The target is a bacterial acyl carrier protein: MSNVVSTEILEKVKTIVSGHLGKPVEEIKQESSITGDLGADSLDIVELIMALEQEFHCEIPDEAAETLKTIQDVVLYVQNKVPAATSEKTAH

The starting design is a 92-residue minibinder: SLEEYYERRAQEYKARVLEAEQHFQYYLGDYFPGMSNRAILRYTVKSLRRSVARFRRFARSMSPGVSRLLLNFMDDYLRYREYARLRDLARQ

Here is the predicted structure of the unmutated complex.
């Protein structure tokens, strides 16, 4: 799996975060700290994680959620969930 | 403005939810060993979002103090979500 940030996923994540936290999309950077730079409280984080799970059709376990500190962390986590399907076998 | 009114109401109920979170380990810690207040918050929000009816039954089955905490949390969280939804509609 690449550590290169997908532009498509990044823009989707920025849009979700912008809508949830009420921050303009242009204030949200890959390196933005969700709590420190963007001011998210505990409920904001919970709601954000649930919104991300819905958008990307994945589950983010508590252990993973605790490690997602920046926008980049979120994008890379979600990106790894999507590419996992590319390793599927053709024989069922 | 209407958006400002809904935002203020959403913040009032969010504050009540975050206050309840501060008591989660005291009331719920034995049910969720090793979990922080935020981890318990995430679990309870996910349970509530999955099924309000099931969450209400669960809350009512608990001891009086825990039941009161969970039912108040449920009401505050649902009101928070409704006012946040109304705020977002007013922005459009």

The site is a mostly helical stretch of the target, running from D41 to E66. It mixes hydrophobic side chains, including L43, I45, V46 and M50, with acidic ones such as D41, D44, E47, E53 and D62. The binder faces it with helices 1, 2 and 4. All structures and binding outcomes here are computed, not measured.

Round 1: Can you tell what V45F does to affinity for the target?

Result: It lowers predicted affinity sharply. The binder's V45, on helix 2, rests against target V46 and M50. With phenylalanine there, no reliable bound arrangement emerges, perhaps because the ring is too large for the space.

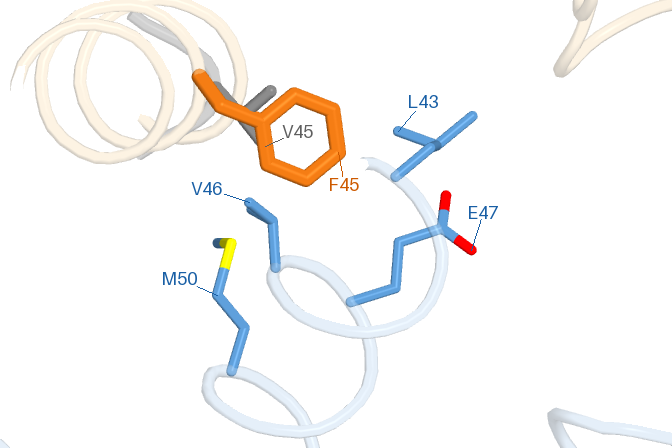
V45F beside target L43, V46, E47 and M50, with the old side chain in gray, the new one in orange and target residues in blue. Throughout, dashed lines are the polar contacts of just the one model drawn; the discussion ignores those that don't recur across predictions.

Round 2: What does K14L do to the binder's affinity?

Result: Modelled affinity falls a long way. K14, on helix 1, forms salt bridges with target D41 and D44. Leucine has no charge to offer these acids, which may be why the complex can no longer be modelled with confidence.

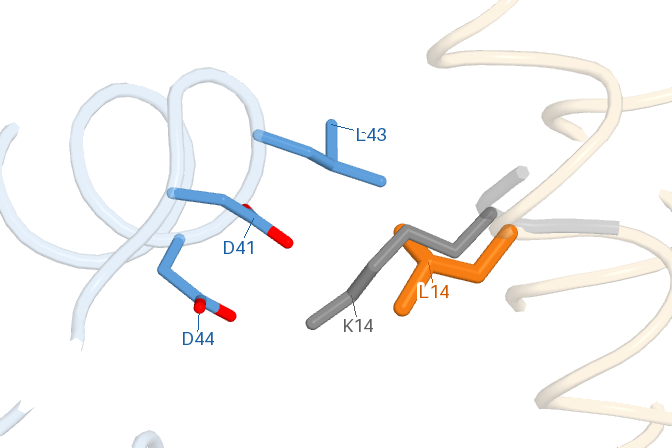
K14L with target D41, L43 and D44.

Round 3: Gain, loss or no change from R42A?

Result: A predicted gain, and R42A is carried forward. The arginine on helix 2 made salt bridges with target E53 and D62 and hydrogen bonds to the backbone of I60 and P61. Alanine keeps only the contact with target V46.

Elsewhere, binder S36 now hydrogen-bonds to target E66 and binder A39 meets target D62, though binder V45 leaves target M50. A small side chain may let the helix settle in a way that outweighs the lost salt bridges.

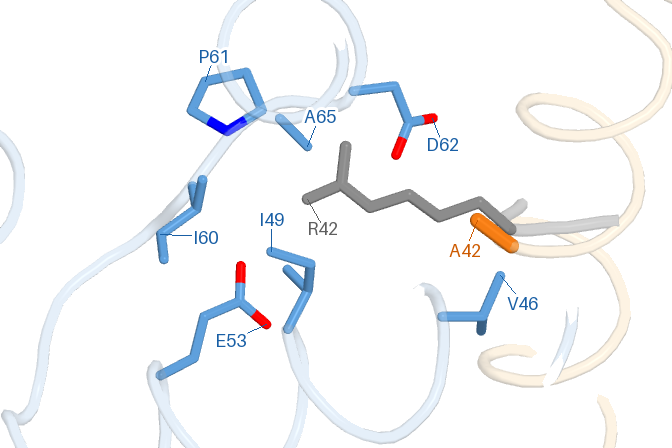
R42A with target V46, E53, I60, P61 and D62.

Round 4: With F73L, would you call the binder stronger or weaker?

Result: Stronger, by prediction, so F73L joins R42A. Neither side chain at this helix 4 position makes lasting contact with the target, but binder V45 regains target M50. The effect is probably indirect, perhaps through the way the binder's helices fit together.

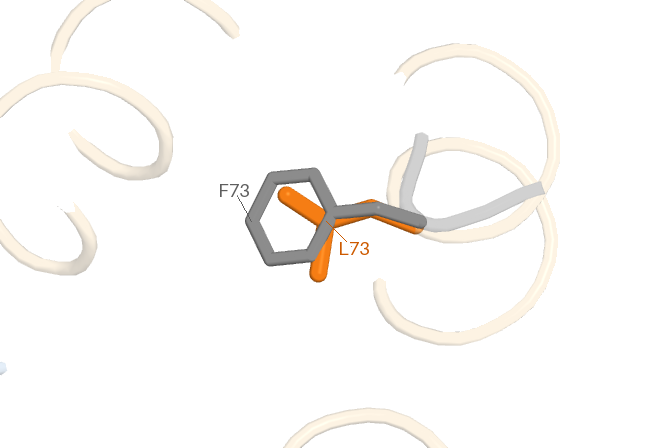
F73L, with no target residue close enough to be drawn.

Round 5: After K46W, does the binder attach better than before?

Result: No, it is expected to attach less well than the best design so far. On helix 2, both lysine and tryptophan lie against target M50, but only lysine forms a salt bridge with target E53. Losing that charge pair is the likely cost.

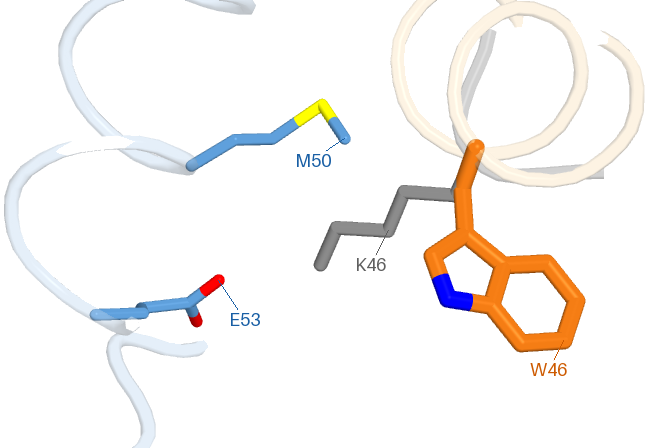
K46W with target M50 and E53.

Round 6: What would you say R81N does to affinity?

Result: It leaves predicted affinity about the same and is not kept. Both arginine and asparagine at this helix 4 position only graze target E47. Binder Y80 picks up a contact with that same glutamate, to no evident benefit.

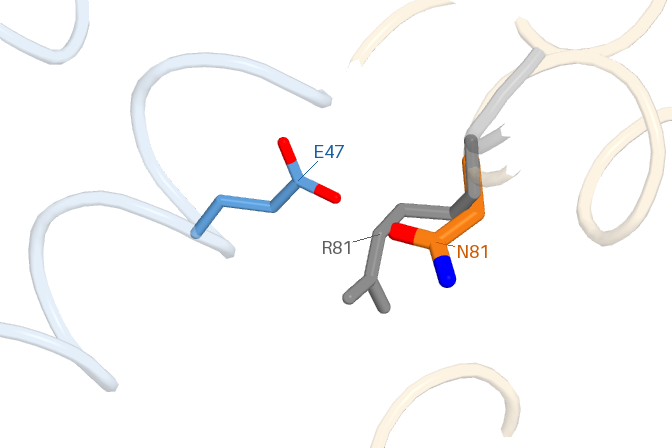
R81N with target E47.

Round 7: What does L41V do to the binder's affinity?

Result: It lowers computed affinity greatly. From helix 2, L41 spans target S42, L43 and V46, whereas the shorter valine reaches only V46. The salt bridge from binder R49 to target E47 also goes. Being hydrophobic seems insufficient here without leucine's reach.

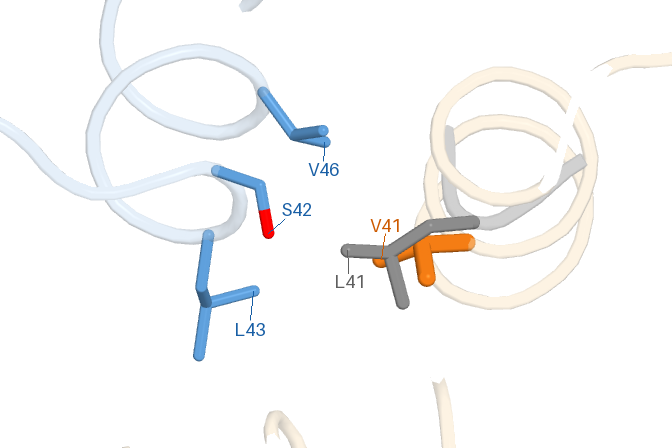
L41V with target S42, L43 and V46.

Round 8: Gain, loss or no change from A42F?

Result: A large predicted loss. Phenylalanine adds target I49 and D62 to alanine's contact with V46, but binder S36 loses its hydrogen bond to target E66, and binder R38 comes away from target S42. As with the original arginine, bulk at position 42 appears to gain local contacts at its neighbours' expense.

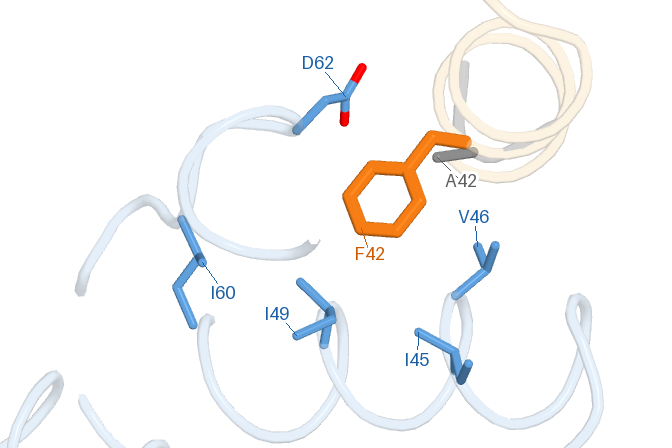
A42F with target V46, I49 and D62.

Round 9: Would L41K make a stronger or weaker binder?

Result: Much weaker, in the model. Lysine hydrogen-bonds to target S42 but gives up leucine's contacts with L43 and V46, while binder R38 shifts from target S42 and I45 to E66. Together with the valine result, this suggests position 41 needs both length and a nonpolar tip.

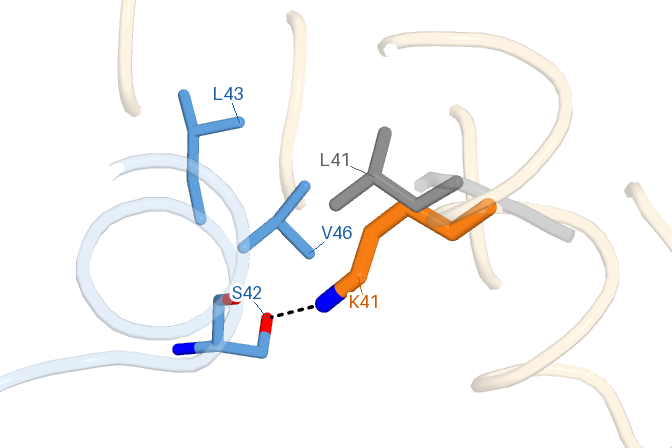
L41K with target S42, L43 and V46.

Round 10: Does the binder attach better after R38G?

Result: No, it is predicted to attach less well. R38, on helix 2, leans on target S42 and I45, and glycine has no side chain to take its place. Other contacts along the helix disappear too, including the salt bridge from binder K46 to target E53. Glycine's tendency to loosen helices may contribute.

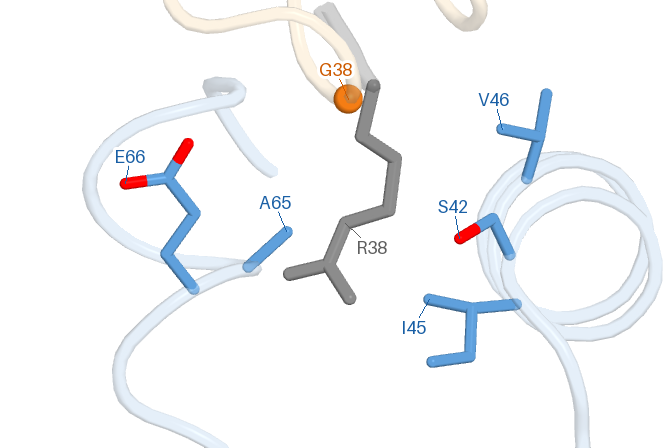
R38G with target S42, I45, A65 and E66.

Round 11: Can you tell what K14N does to affinity?

Result: It lowers predicted affinity steeply. Asparagine hydrogen-bonds to target D41 but cannot reproduce lysine's salt bridges with D41 and D44. A short, neutral polar group seems a poor substitute for a positive charge.

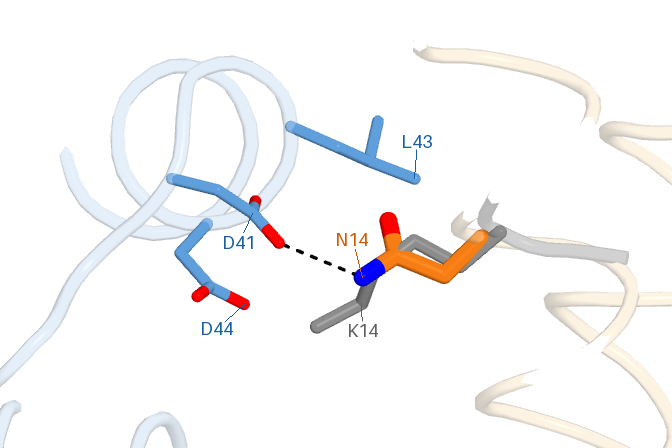
K14N with target D41, L43 and D44.

Round 12: What does K14Y do to the binder's affinity?

Result: Modelled affinity drops far below that of the best design so far. The binder's placement is too uncertain to read new contacts from, but tyrosine, like leucine and asparagine, removes the charge that paired with target D41 and D44.

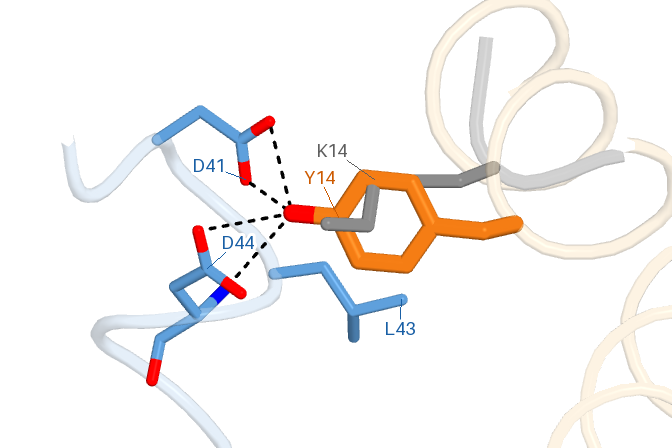
K14Y with target D41, L43 and D44.

Round 13: Gain, loss or no change from R38L?

Result: A predicted gain, and R38L is kept alongside R42A and F73L. Leucine holds arginine's contacts with target S42 and I45 and adds A65 and E66. Further along helix 2, binder A42 meets target D62, and binder K46 gains a salt bridge to that aspartate and a hydrogen bond to the backbone of target I60.

In exchange, binder A39 leaves target D62 and binder L41 leaves target L43. A compact, helix-friendly hydrophobic residue apparently fits this spot better than either arginine or glycine.

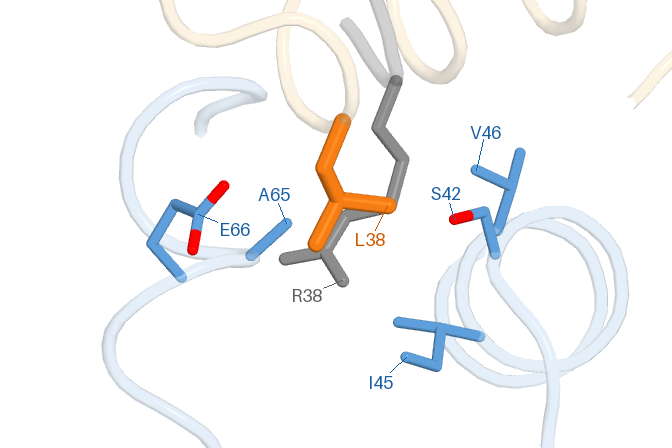
R38L with target S42, I45, A65 and E66.

Round 14: With E21D, would you call the binder stronger or weaker?

Result: Far weaker, by prediction. E21, on helix 1, hydrogen-bonds to target S42. Aspartate has the same charge but is one carbon shorter and hardly reaches the serine, so length is the likely issue. Some contacts on helix 2 also vanish, including that of binder L38 with target A65.

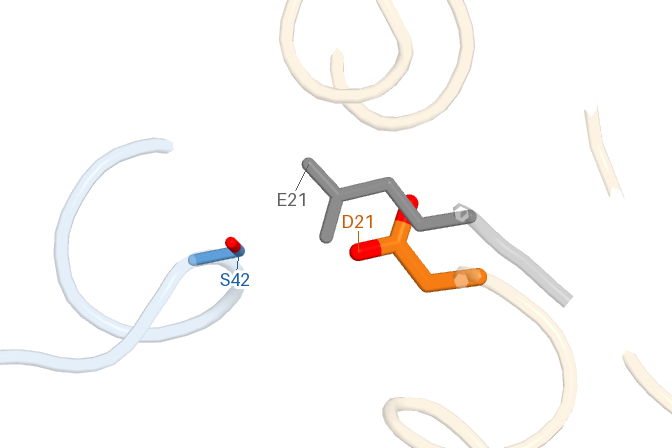
E21D with target S42.

Round 15: After Y80Q, does the binder attach better than before?

Result: No, its expected hold is weaker. The tyrosine on helix 4 sits against target L43, which glutamine only brushes. Binder A39 regains target D62, but binder L38, A42 and V45 lose touch with target A65, D62 and M50, respectively. A broad ring probably covers the target's leucine better than a polar amide does.

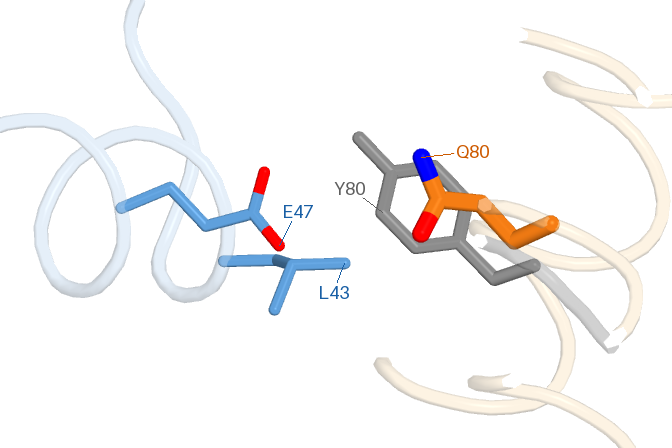
Y80Q with target L43 and E47.

Round 16: What would you say R81M does to affinity?

Result: Computed affinity holds about steady, and R81 stays. Methionine drops arginine's faint contact with target E47. As with asparagine, the outcome suggests this position contributes little to the interface.

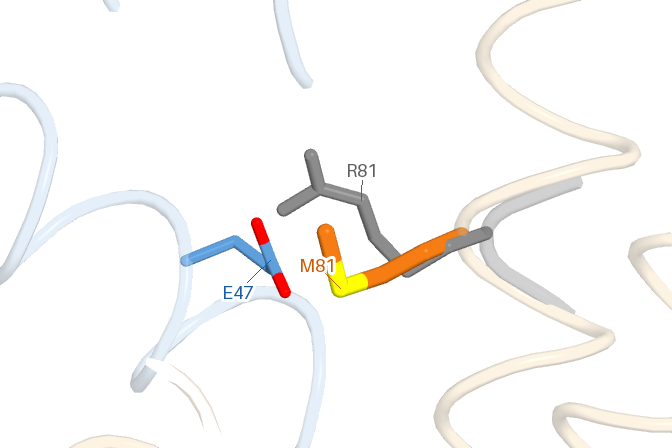
R81M with target E47.

Round 17: What does K14Y do to affinity now that R38L is in place?

Result: It again lowers predicted affinity sharply. This time tyrosine has a readable position, hydrogen-bonding to target D41 and D44 and touching L43, while binder L18 loses contact with target S42. Even hydrogen bonds to the same aspartates do not seem to replace lysine's salt bridges.

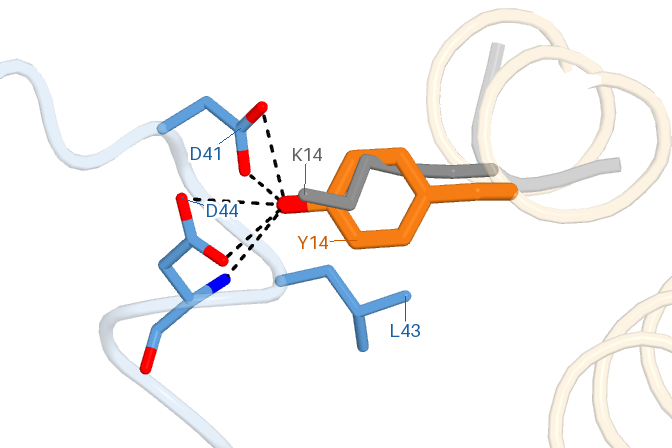
K14Y with target D41, L43 and D44.

The best design overall carries R38L/R42A/F73L. It ranks far above the start in predicted binding, and its interface is modelled with confidence.

Its sequence is: SLEEYYERRAQEYKARVLEAEQHFQYYLGDYFPGMSNLAILAYTVKSLRRSVARFRRFARSMSPGVSRLLLNLMDDYLRYREYARLRDLARQ

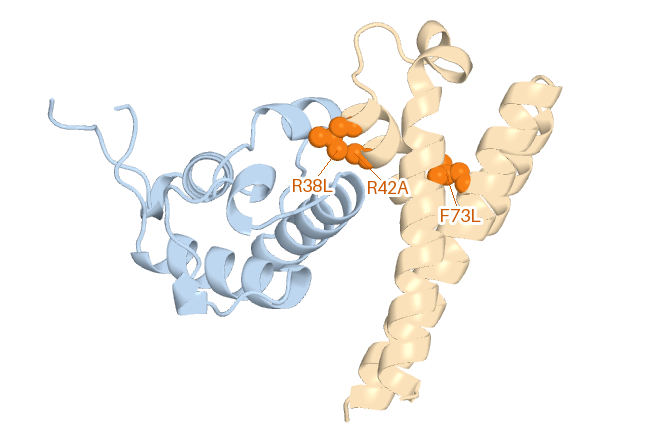
The final complex, with the target in pale blue, the binder in pale orange and the side chains of R38L/R42A/F73L as orange spheres.

So what does this target want from a binder? On helix 1, the predictions favor precise polar partners: a positive K14 for target D41 and D44, and an E21 long enough to hydrogen-bond to target S42. On helix 2, they favor fitted hydrophobic side chains over target I45, V46 and M50, namely leucines at 38 and 41, a small alanine at 42 and valine at 45. Beside these, binder K46 pairs with target E53 and D62. On helix 4, they favor the ring of Y80 against target L43 and leucine over phenylalanine at 73, away from the interface, while position 81 tolerates both substitutions tried.

The predictions argue against removing the charge at binder positions 14 or 46, adding bulk at 42 or 45, shortening 21 or 41, and placing a charge at 41, glycine at 38 or glutamine at 80. Acidic as the site is, they favor positive charge only in particular places: the best design keeps K14 and K46 but gives up the arginines at 38 and 42.